The target is a bacterial allophanate hydrolase C-terminal domain-containing protein, possibly one domain of it: MTNSQNPPSDSSIAIQVAVVGAHLTGQPLNHQLTSRNATLVKATHTAPIYKLFALAGTVPAKPGLVRVDPNLEQGVSIEVEVWAMSESAFGSFVAEIPSPLGIGTLILEDNESVKGFICEPYGLINVRDISSYGGWRAYLADLA

The starting design is a helical minibinder of 63 residues: NSKSVSERRREAARRLAEALVKSGDNPVVYGEFYRLLIEEGFTDEELNQVEELWREEYERLKQ

Predicted structure:
Amino acid sequence: MTNSQNPPSDSSIAIQVAVVGAHLTGQPLNHQLTSRNATLVKATHTAPIYKLFALAGTVPAKPGLVRVDPNLEQGVSIEVEVWAMSESAFGSFVAEIPSPLGIGTLILEDNESVKGFICEPYGLINVRDISSYGGWRAYLADLA
Amino acid sequence: NSKSVSERRREAARRLAEALVKSGDNPVVYGEFYRLLIEEGFTDEELNQVEELWREEYERLKQ
């Protein structure tokens, strides 16, 4: 007789998504993940080929993450969290993502690829580059 | 306690909207307010509902 006391997870394939801002642990949209029964897989960083911007006019405040060509621009590693959810949860989650944000492919510091938040270029006009903070929560802590 | 669950969530949405307006949309206010709701015992489902309701209150206050 097996001794498993955990409820069975969704039998669908789990989808992993990297979050970088308002969905991080302790941030005001994290509930959009946990209410969908998403689980934290790991806290990690992107490869050092990214920049992070504080978007203008978003409520709640949100960052925009951008991959750069390292031959043209100096990037940095940015703190992210990888969360796993069902395929149906992922679909409903993505449907709620507002422009200029979207889902692209991120390269993590261990060179693994994962779906994650990116920012469309039009959302980056006249916004503050906050890359030197290394992450959204560090930026917000400096403002408090 | 007979206060409806709907009243609790609408009141929280109103409080959030007021805090944002008073602060001039200060970028840390939403997160600080959400932590207060967690301390008050709001569940994830209740927080989803506050998120759905606050913008209507916010727009009303900005008129």

The site combines loops and helices. One stretch of the target runs from the loop residues G26, Q27, P28 and L29 into a polar helical patch of N30, H31, Q32, T34 and S35. Another loop supplies T58, V59, P60 and A61, and the C-terminal end adds the nonpolar L140, L143 and A144.

All structures and binding effects here come from computation, not from experiment. Each mutant is compared with the reference, the best design up to that point. The first reference is the starting design, which cannot be placed reliably on the target, so none of its residues has assignable contacts.

The first mutant, Y30L/L47S, removes an aromatic ring from binder helix 2 and puts a small polar residue in place of a leucine in helix 3. The result is a predicted loss, with the binder's placement still uncertain. Giving up nonpolar surface may be the cost, but the effects of the two swaps cannot be separated.

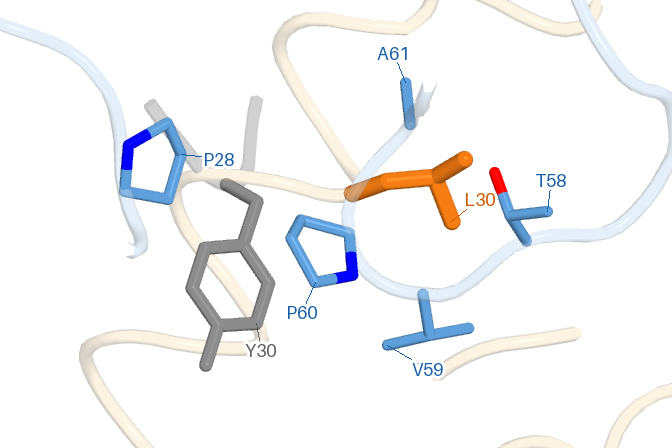
Binder swap Y30L near target P28, V59 and P60, with the old side chain in gray, the new one in orange and target residues in blue. Here and below, any dashes link polar atoms that lie close in one sampled model; the text goes by what most predictions agree on, which may be fewer bonds.

P27I/V28W enlarges two neighboring residues in binder helix 2. Predicted affinity is lower, and no dependable binding mode emerges. Added hydrophobic bulk, at least in this combination, seems insufficient to anchor the binder.

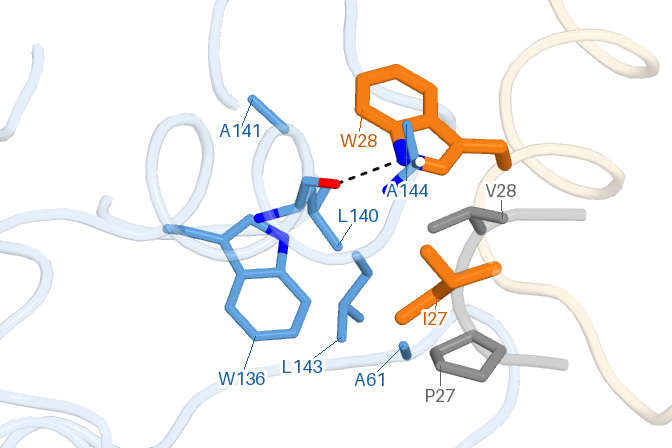
P27I/V28W with target A61, W136, L140, L143 and A144.

Y30P replaces the helix 2 tyrosine with proline. This is predicted to impair binding, and the complex remains unresolved. Proline lacks the amide hydrogen that a helix needs, though losing the aromatic ring, as in Y30L, may also matter.

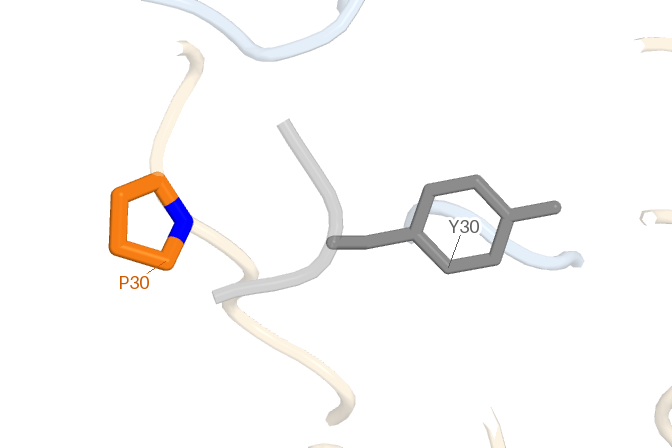
Y30P, with the old binder laid onto the new pose and no target residue close enough to draw.

In V28A/E51F, a helix 2 valine shrinks and a helix 3 glutamate becomes aromatic. The pair gives a predicted loss. There are no trustworthy contacts to explain it.

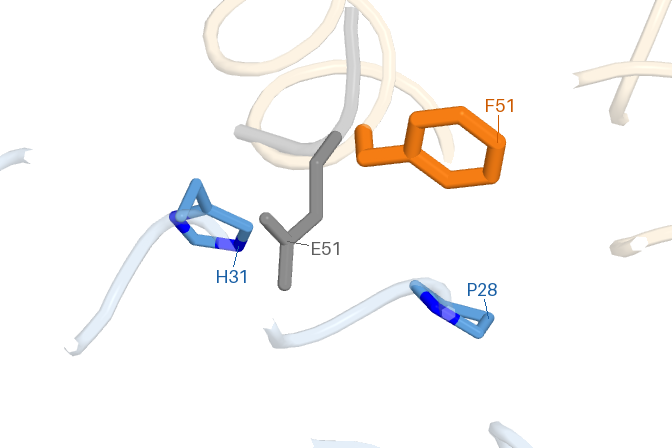
E51F near target P28 and H31, with the old binder overlaid on the new pose.

E51R, made alone, reverses the charge at binder position 51. Predicted affinity is lower than that of the reference. The placement stays doubtful, so a preference for the acidic side chain is only a possibility.

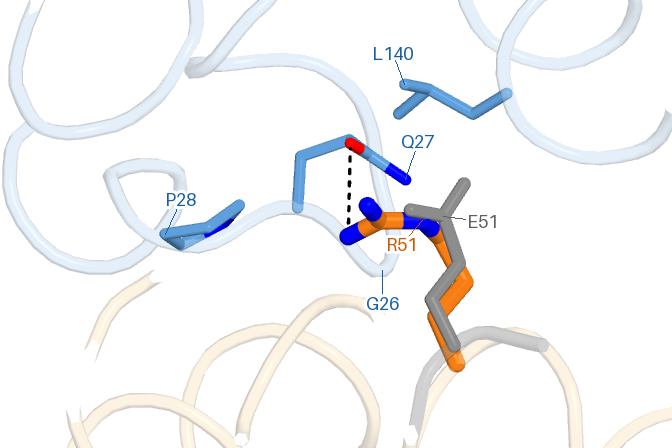
E51R with target G26, Q27, P28 and L140, the old binder superimposed on the new pose.

Y30L/D44Q pairs the tyrosine-to-leucine swap with a longer, neutral replacement for an aspartate in helix 3. Together they are predicted to impair binding, without yielding a defined interface. Every mutant lacking binder Y30 has fallen behind, which suggests, but does not prove, that its ring is useful.

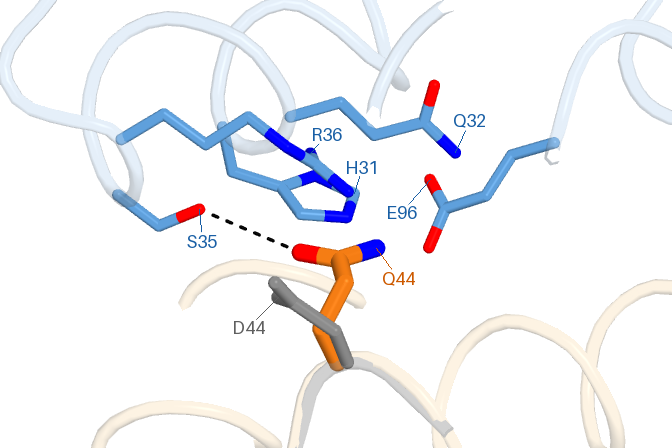
D44Q near target H31, Q32, S35 and R36, with the old binder laid onto the new pose.

P27S/R55E exchanges the rigid helix 2 proline for serine and turns a positive charge in helix 3 negative. A predicted loss follows. The binder still has no settled position, and either swap could be responsible.

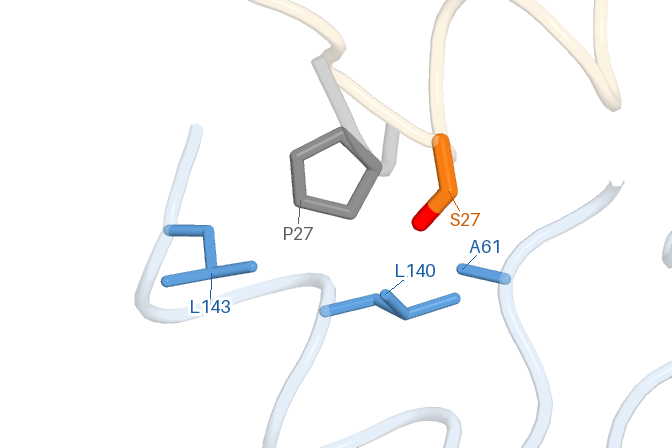
P27S beside target A61, L140 and L143.

R35P puts proline in place of an arginine in binder helix 2. Predicted affinity is lower. No contacts can be assigned, but disruption of the helix is a plausible cause.

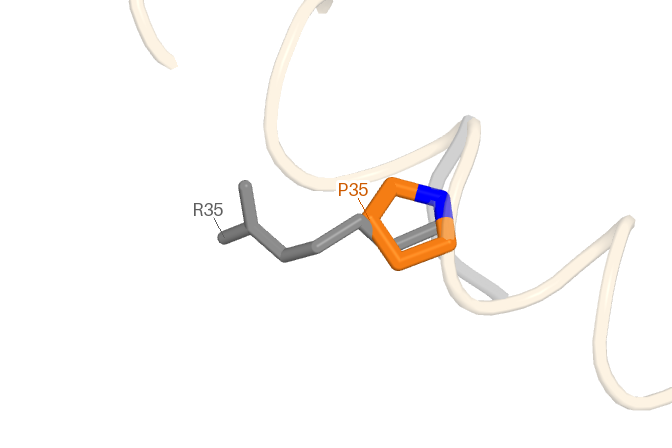
R35P, with the old binder overlaid on the new pose and no target residue within drawing range.

N48L trades a polar amide in helix 3 for a hydrocarbon of similar size. The swap is predicted to impair binding. Leucine's side chain cannot form hydrogen bonds, which might matter, although the modelled complex is too uncertain to tell.

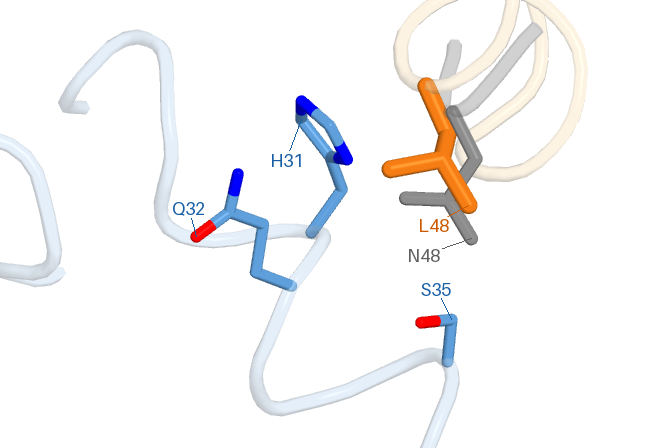
N48L with target H31, Q32 and S35.

P27A/N48A places alanine in both helix 2 and helix 3. This brings a predicted loss and no clear binding mode. Since alanine generally suits helices, the original side chains may offer something beyond helix stability.

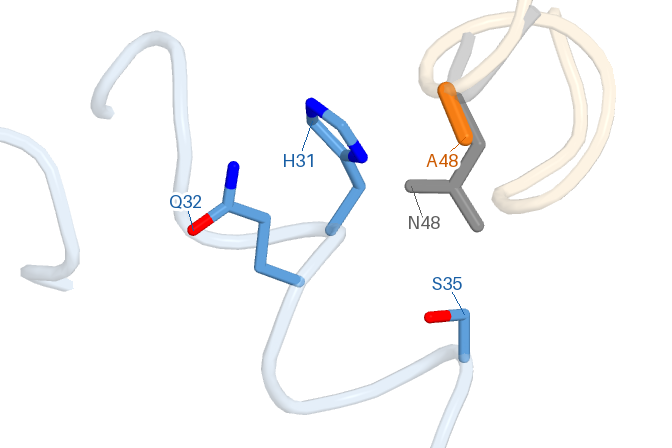
N48A beside target H31, Q32 and S35.

E51S shortens the helix 3 glutamate and removes its charge. Predicted affinity is lower, with the placement again unresolved. Mutants with phenylalanine, arginine or serine here all trail the reference, consistent with a role for the carboxylate.

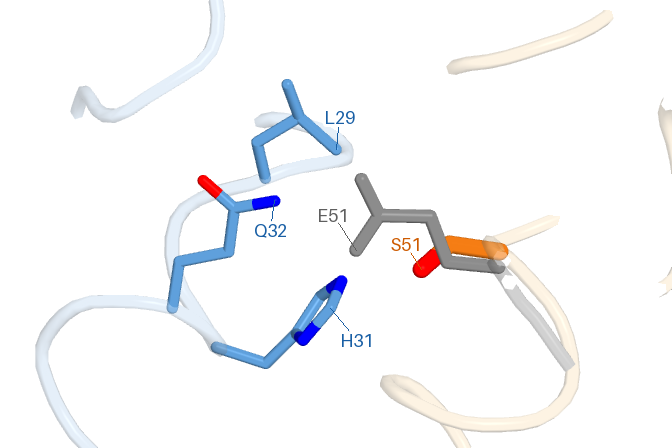
E51S near target L29, H31 and Q32.

D44L/E51D makes binder position 44 hydrophobic and keeps the charge at 51 on a shorter side chain. The outcome is a predicted loss. Without reliable contacts the cause stays open, and the starting design remains the reference.

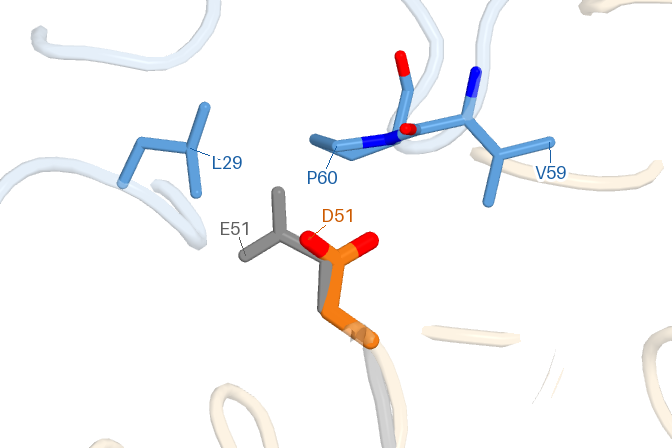
E51D with target L29, V59 and P60, the old binder superimposed on the new pose.

L20Y replaces a leucine in binder helix 1 with a larger aromatic residue. It is predicted to improve binding, and the binder now adopts a well-defined position, with Y20 resting against target V59 and P60. Aromatic rings pair well with proline and aliphatic side chains, so tyrosine probably gives a hold on this loop that the shorter leucine cannot. L20Y is carried forward as the new reference.

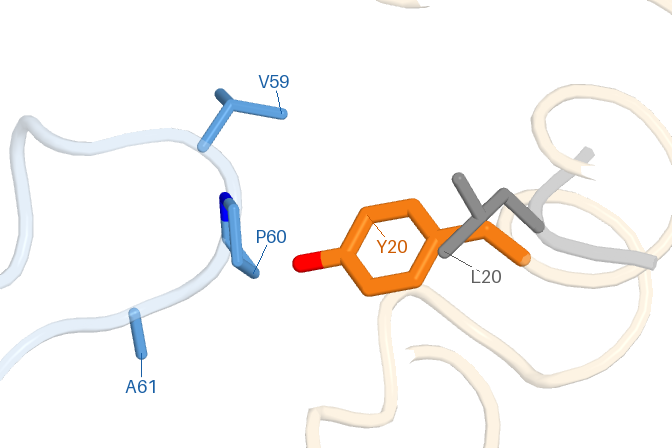
L20Y beside target V59, P60 and A61.

D44E lengthens an acidic side chain in helix 3 by one methylene. In the reference, binder D44 lies against target H31 and S35 and hydrogen bonds to T34. The swap causes a large predicted loss, and the binder can no longer be placed with confidence. Because the charge is unchanged, geometry is the likely issue: aspartate seems to have the reach that this polar patch requires. D44 stays.

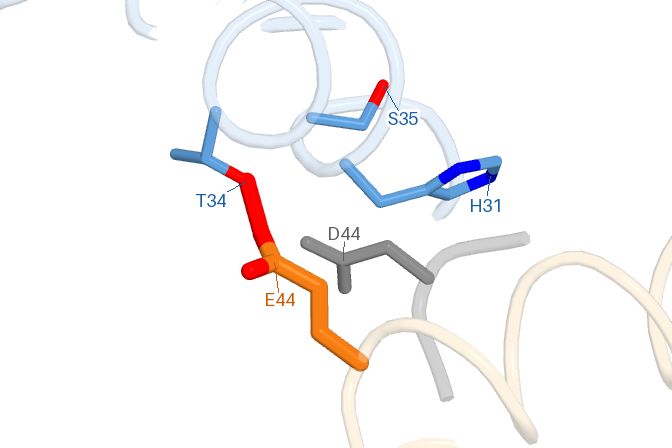
D44E with target H31, T34 and S35.

G31V/W54M adds a side chain in helix 2 and slims one in helix 3. Binder G31 only grazes target P28, while W54 contacts target V59 and P60. Predicted affinity is much higher. V31 now sits against P28, and M54 keeps the contact with V59 but not P60.

The interface also shifts elsewhere. Binder Y34 meets target Q27, D44 settles against target T34, and N48 hydrogen bonds to target S35. In exchange, binder Y20 leaves P60, V28 leaves target L140, and R55 loses its hydrogen bond to the V59 backbone. Valine plausibly fills a gap over the target proline, and flexible methionine may let the helices settle, but neither swap is tested alone. Both enter the reference.

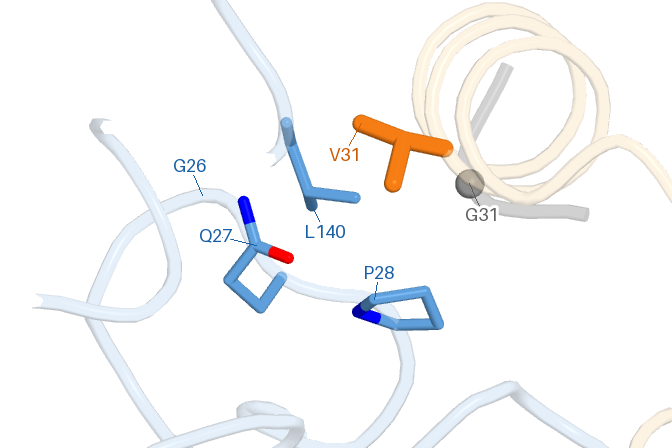
G31V near target G26, Q27, P28 and L140.

V28M/E51S alters two parts of the interface. Binder V28 touches target L143 and A144, while E51 lies along target L29 and H31 and hydrogen bonds to Q32. The mutant is predicted to impair binding severely. M28 contacts L140 and A144 instead, and S51 only brushes L29 and H31, without the bond to Q32. Serine is probably too short, in line with the earlier E51S result, although methionine may share the blame. Neither swap is kept.

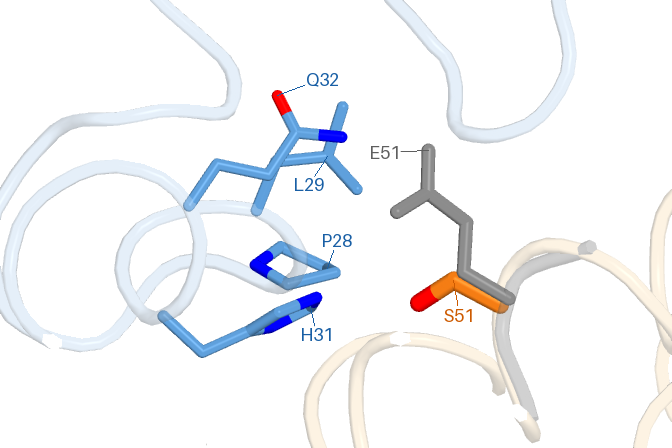
E51S with target P28, L29, H31 and Q32.

R9V replaces a helix 1 arginine that makes no persistent contact with the target. The result is a predicted gain. V9 makes no lasting contact either, while binder D44 loses touch with target H31 and N48 loses its hydrogen bond to target S35. The contacts do not explain the gain, which may arise indirectly through the binder's fold or charge. R9V joins the reference.

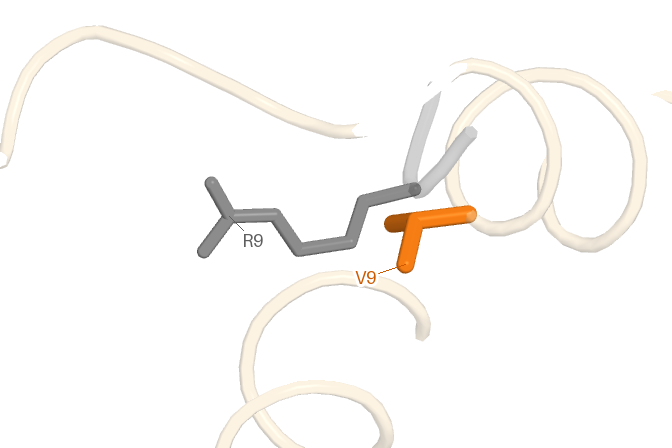
R9V, with no target residue near enough to draw.

L47I moves the branch point of a helix 3 side chain that leans on target H31. Predicted affinity is much lower. I47 still touches H31 and binder R55 gains contact with target V59, but D44 no longer nestles against target T34, nor E51 against H31. Branching next to the backbone may disturb how helix 3 sits, so that the neighbors bear the cost. L47 is retained.

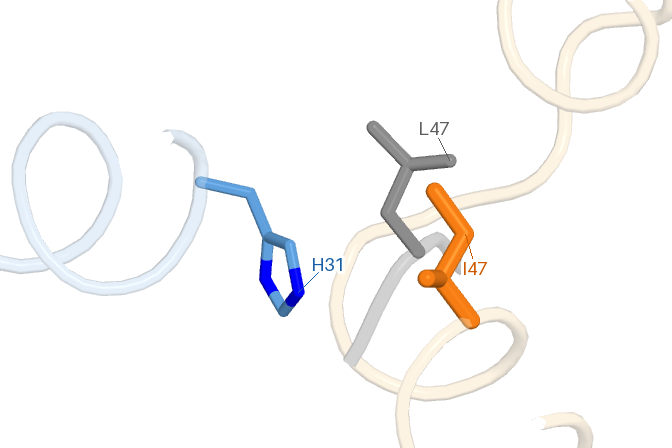
L47I beside target H31.

The best design overall is R9V/L20Y/G31V/W54M, a large predicted gain over the start, with a confidently modelled interface: NSKSVSERVREAARRLAEAYVKSGDNPVVYVEFYRLLIEEGFTDEELNQVEELMREEYERLKQ

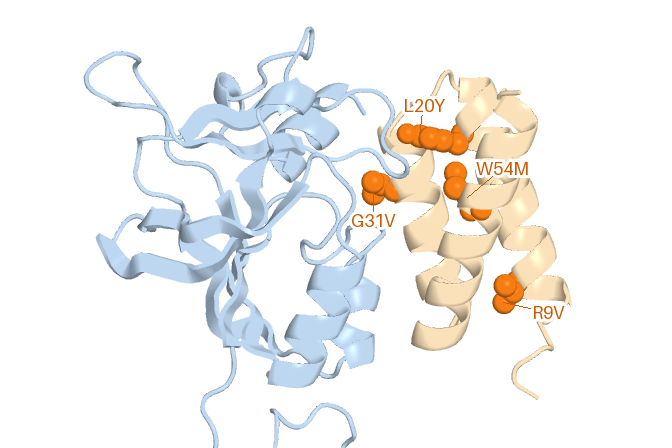
The final complex, with the target in pale blue, the binder in pale orange and the side chains that differ from the start as orange spheres.

Against this target, the predictions favor aromatic and nonpolar side chains over the two proline-containing loops. Binder Y20, M54 and Y58 gather around target V59, and in the final model R55 again hydrogen bonds to its backbone. Binder Y30 spans target P28 and P60, V31 covers P28, and Y34 lies over Q27, P28 and H31. The compact binder residues P27 and V28 meet the patch formed by target A61, L140, L143 and A144. Tyrosine at 20 is supported by a single swap, as is valine at 9 outside the interface, whereas V31 and M54 are supported only as a pair.

At the target's polar helix, the predictions favor side chains of closely matched length and shape. A short aspartate at binder position 44 hydrogen bonds to target T34 and the S35 backbone, and a leucine at 47 rests on H31. An asparagine at 48 hydrogen bonds to H31, and a glutamate at 51 is long enough to bond to both H31 and Q32. The predictions argue against new prolines within helix 2 and against giving up the polar groups at 48 and 51. They also disfavor even the conservative swaps D44E and L47I, each of which brings a large predicted loss.